Scientist: Which surface does this nanobody cover on its target, the phage transcription regulator Prophage P1 protein 11 from Bacilli?

Colleague: Mainly one face of the helix near the N-terminus, plus a patch further along the chain. All structures and outcomes here are computed predictions, not measurements.

Scientist: The target sequence is MNHSELIVNRMYEYMREQNITLNRLADLSGITASTLSNIVNRNSVPKADTLYKICIGLNISLTEFFNFPPYNEVKKD

The starting binder is QVKLEESGGGLVQAGGSLRLSCAASGSISSILFMGWFRQAPGKEREFVADINWLTGKKYYADSVKGRFTIYRDNYKNTVYLQMNSLKPEDTAVYYCNAFVPRGELDYWGQGTQVTVSS

This is the structural model for those sequences.
């Protein structure tokens, strides 16, 4: 599973817990719906500033968003 | 393409139980969520329950918590909904749903009728 997929799946996990749509998340995050749709539908990893805005929209910290493997460990060879 | 095949609906008295099942086939490797929605006549389709296929985390609508249990069989790519303590308000067509994030695709079953008589 690549980094784009890991991030998108994590984003949808929080969206499901809060029962919000992709369009609603874009509104809450202060980013365009097309920006968020591109993150979901393309193999591109969003920049840190975009991720920060998404986390604001989800009402979580960047630290909490990334608190799962591989991002919460150091084991890269 | 994902294909969904539902079963287990029927007529039951209030307080009774039913178990729905839904088997997924086709291009199933990209499914993130699999579960159930329902639609009563004249109402919008509403979320009931699903499972995150990657993490196993389960999610329930407030209206069914404590009464309905969702679970999966990974070998058969099948999700089940155990519905206990059924109420007339649970009467609806129940639709299996599979969600694929890439493309924002929802796949739907044909629906199975659940009728709860008082």
């Amino acid at each position: 599973m690549n980094h784009s997929e890991l991030i998108v799946n994590r984003m949808y996990e929080y969206m499901r817990e809060q029962n919000i749509t992709l369009n609603r998340l874009a509104d809450l995050s202060g980013i365009t719906a097309s920006t968020l749709s591109n993150i979901v539908n393309r193999n591109s990893v969003p920049k840190a500033d975009t991720l920060y805005k998404i986390c604001i929209g989800l009402n979580i910290s960047l630290t909490e968003f990334f608190n799962f493997p591989p991002y919460n460990e150091v084991k890269k060879d | 393409q994902v294909k969904l095949e539902e079963s287990g609906g029927g007529l039951v008295q209030a307080g009774g139980s039913l178990r729905l099942s839904c088997a997924a086939s086709g291009s199933i490797s990209s499914i993130l969520f699999m579960g159930w929605f329902r639609q009563a006549p004249g109402k919008e389709r509403e979320f009931v329950a699903d499972i995150n296929w990657l993490t196993g985390k389960k999610y329930y609508a407030d209206s069914v918590k404590g009464r309905f249990t969702i679970y999966r069989d990974n070998y058969k790519n099948t999700v089940y909904l155990q519905m206990n303590s059924l109420k007339p308000e649970d009467t609806a067509v129940y639709y299996c749903n599979a969600f694929v994030p890439r493309g924002e695709l929802d796949y739907w079953g044909q629906g199975t009728q659940v009728t709860v008589s008082s």

Numbering runs sequentially along each chain, without an antibody scheme. In the binder's CDR3, Pro101 rests against target Tyr12. What's the likely effect of p.Pro101Gly?

Colleague: Likely a large loss in binding, with no reliable bound arrangement. Glycine removes the ring that meets Tyr12 and probably loosens the loop.

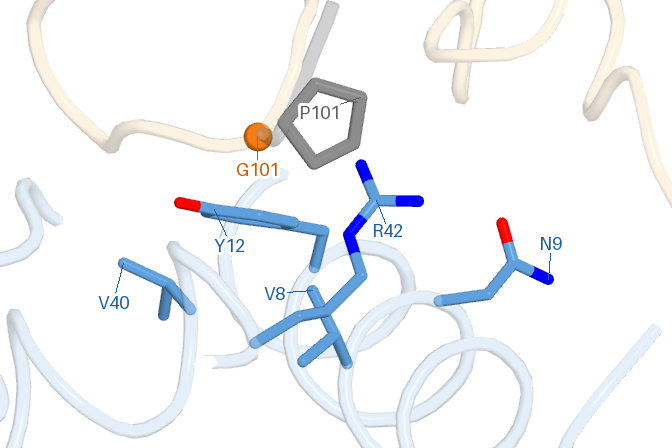
p.Pro101Gly near target Val8 and Tyr12, with the old side chain gray, the new residue orange and target residues blue. Here and below, any dashes link polar atoms that lie close in one sampled model; the text follows the consensus of the predictions, so the two can differ.

Scientist: Binder Phe99, also in CDR3, lies against Tyr12 too. Is p.Phe99Tyr favourable or unfavourable?

Colleague: Strongly unfavourable, as predicted, and the binder's placement becomes uncertain. The added hydroxyl may lack room or a polar partner.

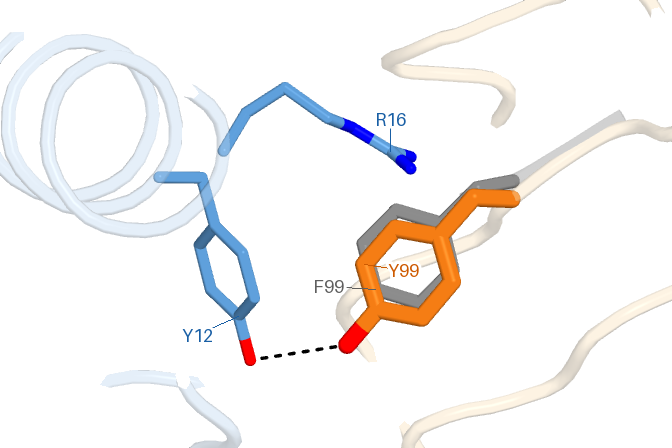
p.Phe99Tyr near target Tyr12 and Arg16.

Scientist: In CDR1, Leu32 contacts target Asn9 and Tyr12. Does the binder bind better with p.Leu32Phe?

Colleague: No, it is predicted to be worse. The ring reaches target Val8 but leaves Tyr12. Binder Asn52 gains hydrogen bonds while binder Glu104 loses its own, suggesting that the bulk shifts the fit.

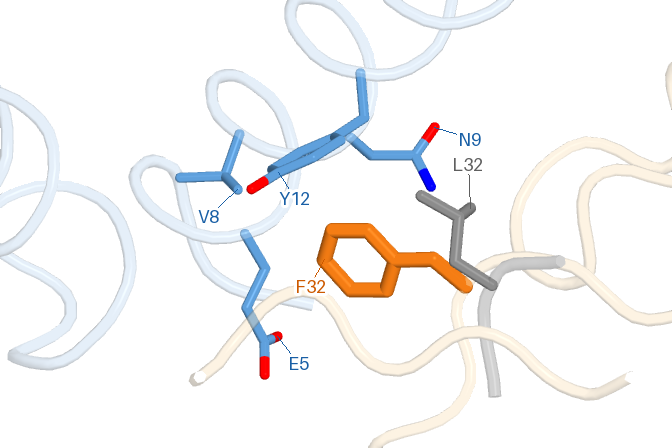
p.Leu32Phe near target Val8, Asn9 and Tyr12.

Scientist: Leu54 in CDR2 touches target Met1 and Asn9. What should p.Leu54Trp do?

Colleague: Likely a gain in binding. Tryptophan keeps those neighbours and adds target Leu6, Arg10 and Phe68. Its broad ring probably covers a partly hydrophobic patch beyond leucine's reach. This becomes the working design.

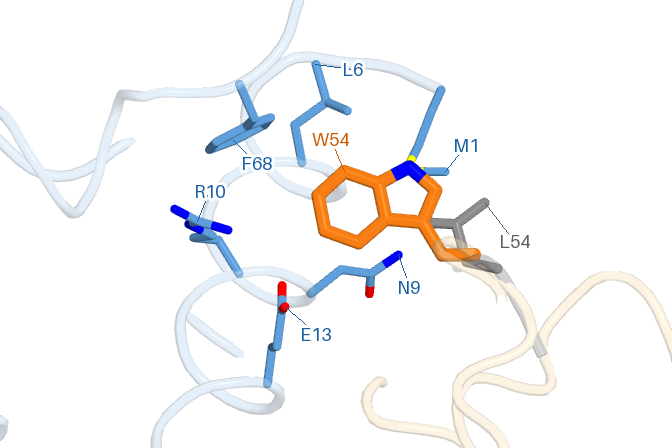
p.Leu54Trp near target Met1, Leu6, Asn9, Arg10 and Phe68.

Scientist: Next door, binder Thr55 only grazes target Glu13. Is p.Thr55Ala favourable or unfavourable?

Colleague: Neither; it looks neutral in the prediction. Alanine also just brushes Glu13, so this side chain probably contributes little, although contacts shift elsewhere. Threonine stays.

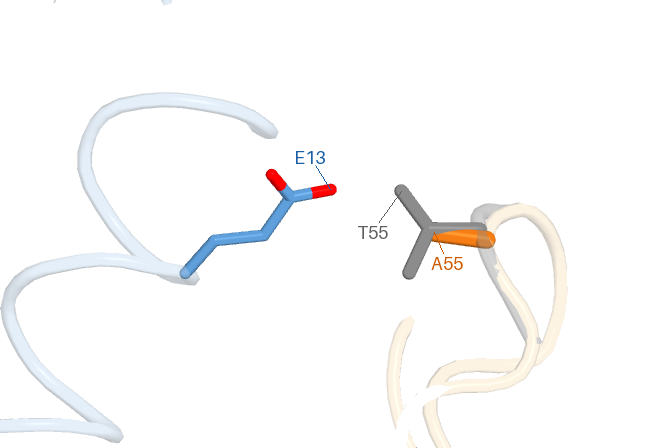
p.Thr55Ala near target Glu13.

Scientist: Asp50 in CDR2 forms a salt bridge with target Arg16. Does p.Asp50Gln improve binding?

Colleague: Yes, predicted binding is better. Glutamine hydrogen-bonds to Arg16 instead. In the binder's CDR3, Arg102 engages target Asn41, and Glu104 trades bonds to target Ser37 and Asn41 for one to Tyr12. A longer, neutral side chain may fit better and cost less to shield from water. The working design takes this replacement.

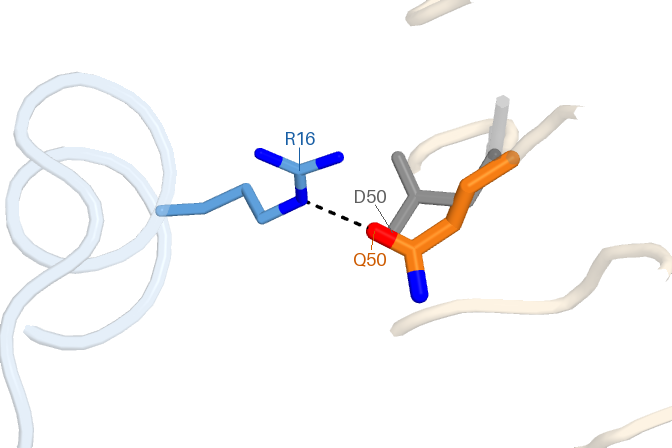
p.Asp50Gln near target Arg16.

Scientist: The backbone of Gly103 in CDR3 hydrogen-bonds to target Asn41. What's the likely effect of p.Gly103Ala?

Colleague: Likely a large loss in binding. The bond survives, so the contacts don't explain it. The loop may need a backbone shape that glycine adopts most easily.

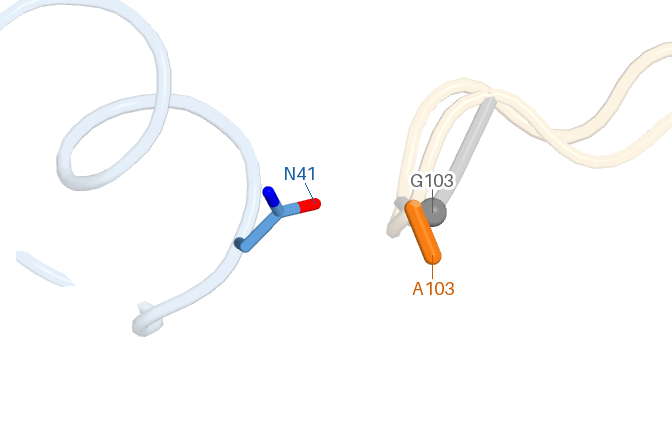
p.Gly103Ala near target Asn41.

Scientist: Tyr59 in CDR2 lies against target Arg16 and Glu17, hydrogen-bonding to the latter. Is p.Tyr59Asn favourable or unfavourable?

Colleague: It is predicted to be very unfavourable. Asparagine makes no lasting contact, probably because it is too short, and binder Leu32 slips off Tyr12.

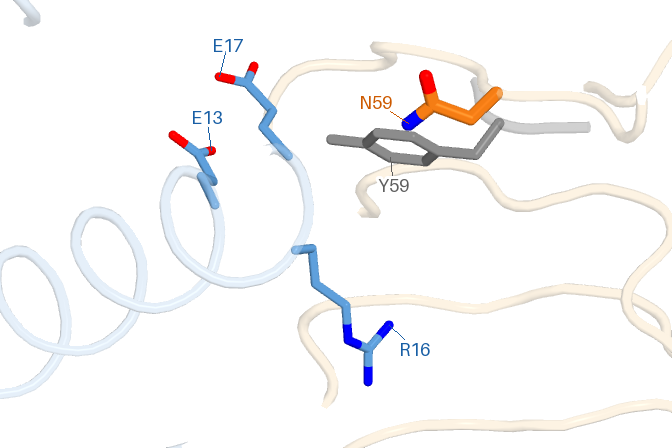
p.Tyr59Asn near target Arg16 and Glu17.

Scientist: Back to binder Leu32, against Asn9 and Tyr12. Is binding better with p.Leu32Ile?

Colleague: No, the prediction is worse. Isoleucine keeps both and adds Val8, while binder Glu104 stops packing against Tyr12. As with phenylalanine, a changed shape may disturb the fit despite new contacts.

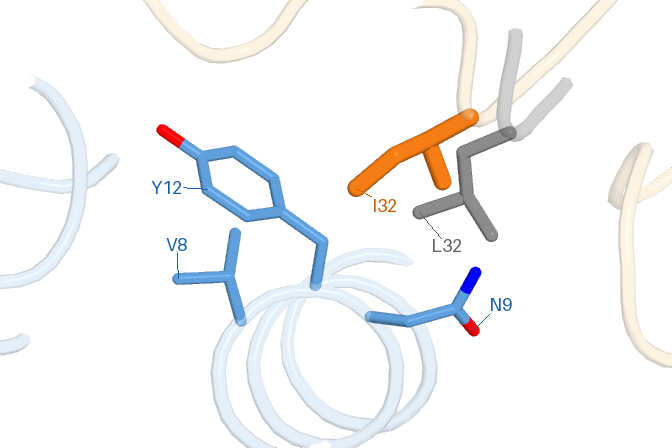
p.Leu32Ile near target Val8, Asn9 and Tyr12.

Scientist: What about p.Tyr59Lys, replacing the binder ring that meets Arg16 and Glu17?

Colleague: Likely a loss in binding. Lysine hydrogen-bonds to target Asn19 and the Arg16 backbone but forms no salt bridge with Glu17. Those bonds apparently cannot replace tyrosine's packing and hydroxyl.

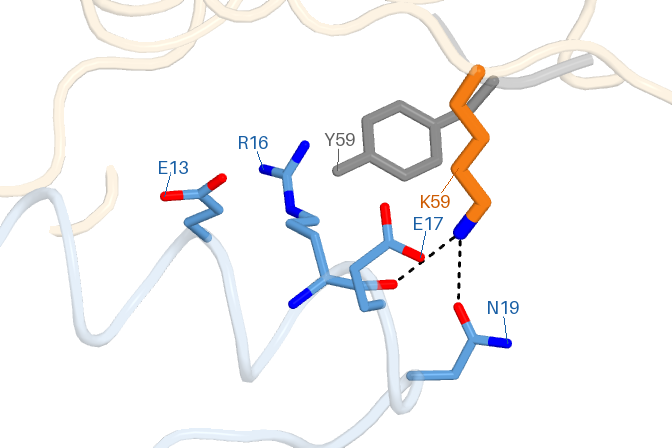
p.Tyr59Lys near target Arg16, Glu17 and Asn19.

Scientist: Is p.Gly103Arg favourable or unfavourable, at the binder's backbone link to Asn41?

Colleague: Strongly unfavourable in the model. The link persists, but arginine adds no contact and binder Leu32 loses Tyr12. Together with alanine, this suggests that even a small side chain strains the loop.

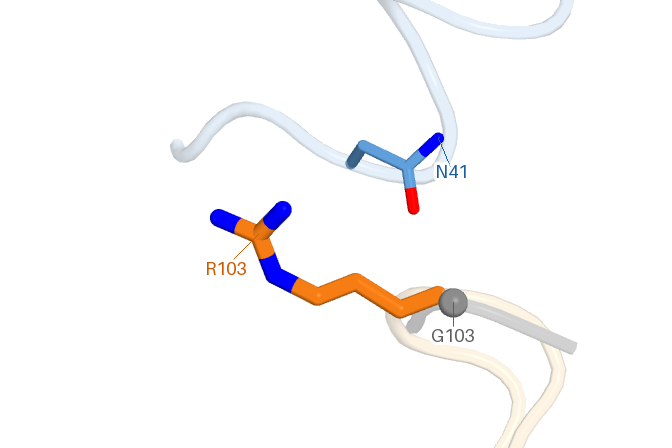
p.Gly103Arg near target Asn41.

Scientist: Phe33 in CDR1 sits against target Tyr12 and Arg16. Does p.Phe33Arg bind better?

Colleague: No, it is predicted to be far worse, with no dependable docking. The aromatic face is gone, and a positive charge beside Arg16 is probably repelled.

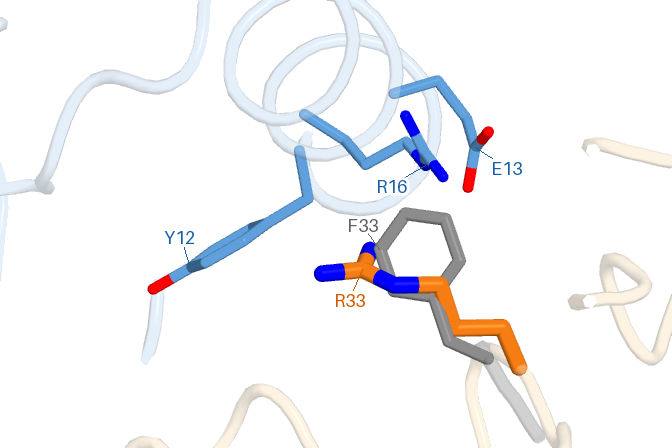
p.Phe33Arg near target Tyr12 and Arg16.

Scientist: Returning to binder Pro101, against Tyr12, what's the likely effect of p.Pro101Met?

Colleague: Likely a large loss in binding, and the complex cannot be modelled with confidence. Methionine is hydrophobic yet fares like glycine, so proline's compact shape and backbone restraint probably matter.

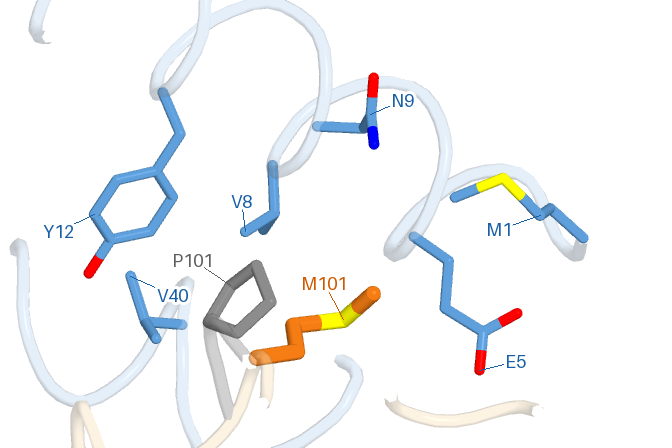
p.Pro101Met near target Val8, Asn9 and Tyr12.

Scientist: Asn52 in CDR2 makes only light contact with target Glu13. Is p.Asn52Val favourable or unfavourable?

Colleague: Unfavourable, by prediction. Valine packs against Glu13, but it may crowd a carboxylate to which it can offer no hydrogen bond.

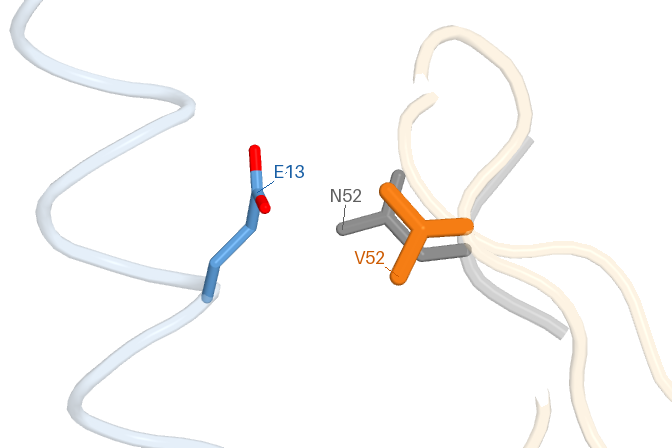
p.Asn52Val near target Glu13.

Scientist: Does p.Phe33Tyr improve binding, where the binder's ring meets Tyr12 and Arg16?

Colleague: No, predicted binding is much worse. Tyrosine keeps Arg16 but swaps packing on Tyr12 for a hydrogen bond to its backbone. Accommodating the hydroxyl probably displaces the ring.

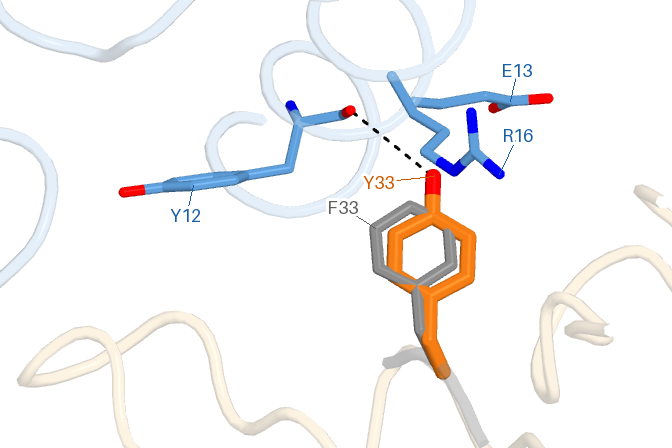
p.Phe33Tyr near target Tyr12 and Arg16.

Scientist: Arg102 in CDR3 leans on target Asn41 and hydrogen-bonds to its backbone. What should p.Arg102Gln do?

Colleague: Likely a gain in binding. Glutamine only skims target Val8, Val40 and Asn41, but binder Pro101 now contacts Val8 and Trp54 regains Arg10. A smaller, uncharged residue may let the binder settle more closely. This replacement joins the working design.

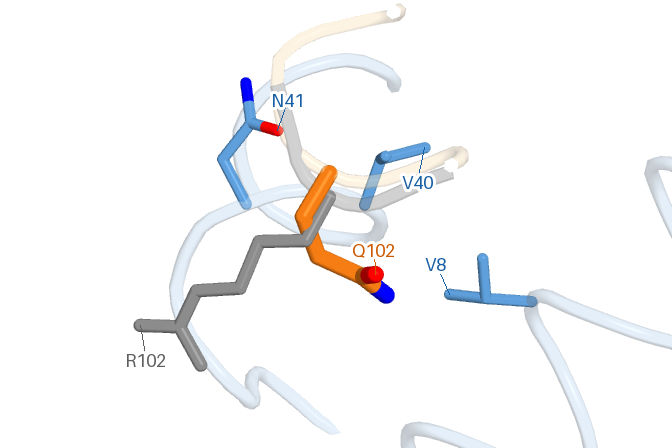
p.Arg102Gln near target Val8, Val40 and Asn41.

Scientist: Binder Tyr59 still packs against Arg16 and Glu17 and bonds to Glu17. Is p.Tyr59Phe favourable or unfavourable?

Colleague: It is computed to be unfavourable. The ring's packing remains, but the hydrogen bond goes, and binder Trp54 loses Leu6, Asn9 and Arg10. The hydroxyl may help position CDR2.

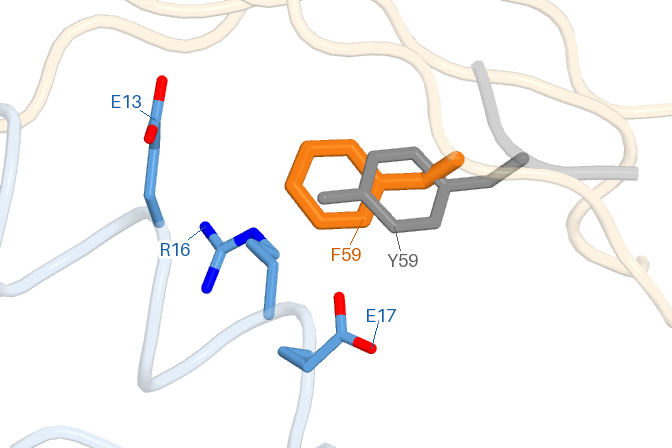
p.Tyr59Phe near target Arg16 and Glu17.

Scientist: With Gln102 in place, binder Phe33 still touches Tyr12 and Arg16. Does p.Phe33Tyr bind better in this design?

Colleague: No, it is predicted to be worse, though by less than before. Tyrosine keeps only Arg16, and binder Glu104 loses contact with target Leu22. Again the hydroxyl seems to spoil packing against Tyr12.

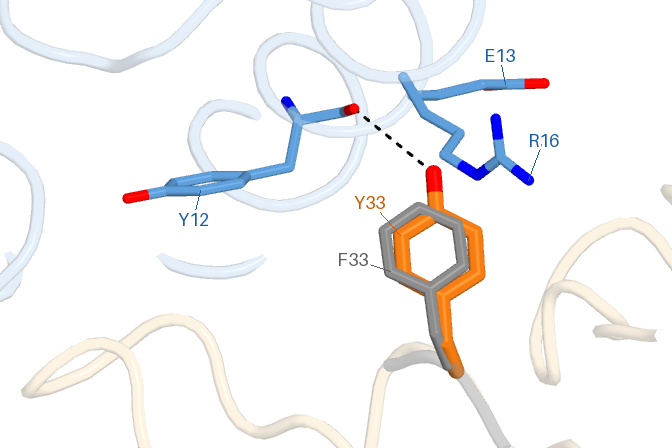
p.Phe33Tyr near target Tyr12 and Arg16.

Scientist: And the likely effect of p.Phe33Met, at that same contact with Tyr12 and Arg16?

Colleague: Likely a large loss in binding, with no trustworthy placement. Hydrophobicity alone seems insufficient; the site probably needs a flat, unsubstituted ring.

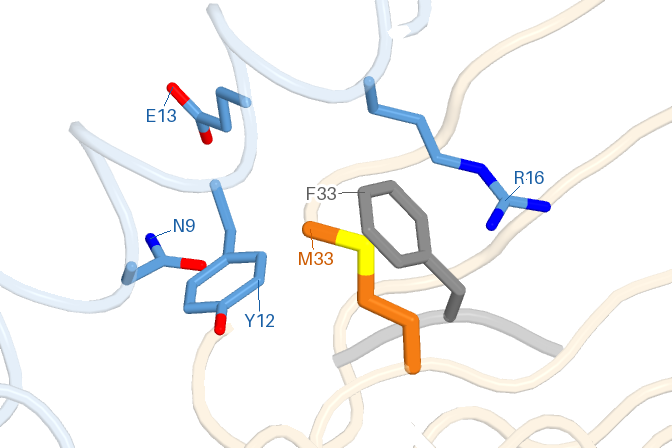
p.Phe33Met near target Tyr12 and Arg16.

Scientist: Which design comes out best overall?

Colleague: The one carrying p.Leu54Trp, p.Asp50Gln and p.Arg102Gln. It is predicted to bind far better than the start, with a confidently modelled interface.

Its sequence is QVKLEESGGGLVQAGGSLRLSCAASGSISSILFMGWFRQAPGKEREFVAQINWWTGKKYYADSVKGRFTIYRDNYKNTVYLQMNSLKPEDTAVYYCNAFVPQGELDYWGQGTQVTVSS

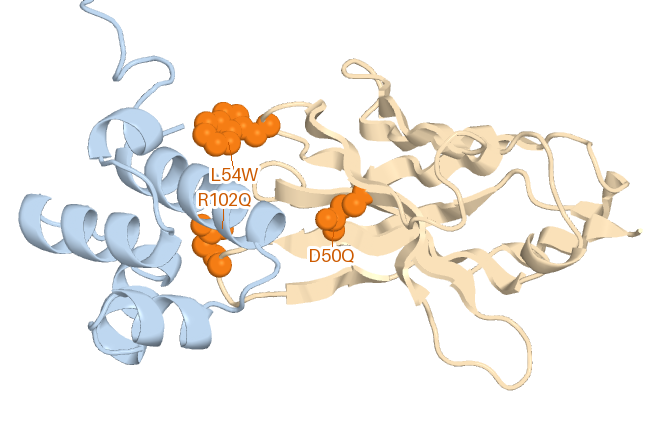
The final complex, with the target pale blue, the binder pale orange and side chains that differ from the start as orange spheres.

Scientist: So what does this target want from a binder?

Colleague: The predictions favour close packing around target Tyr12 by binder Leu32, Phe33, Phe99 and Pro101, with Glu104 hydrogen-bonding to it. They favour a large aromatic at binder position 54, towards target Leu6 and Phe68, and neutral glutamines at 50 and 102. Binder Tyr59 supplies both a ring and a hydroxyl to the Arg16 and Glu17 patch, where Lys57 makes a salt bridge. Glycine is preferred at 103, and asparagine over valine at 52, while 55 tolerates alanine.

They argue against adding hydroxyls at 33 or 99, removing the rings at 33, 59 or 101, reshaping 32, or giving 103 a side chain. An extra contact does not guarantee better predicted binding, especially if it disturbs the fit around Tyr12.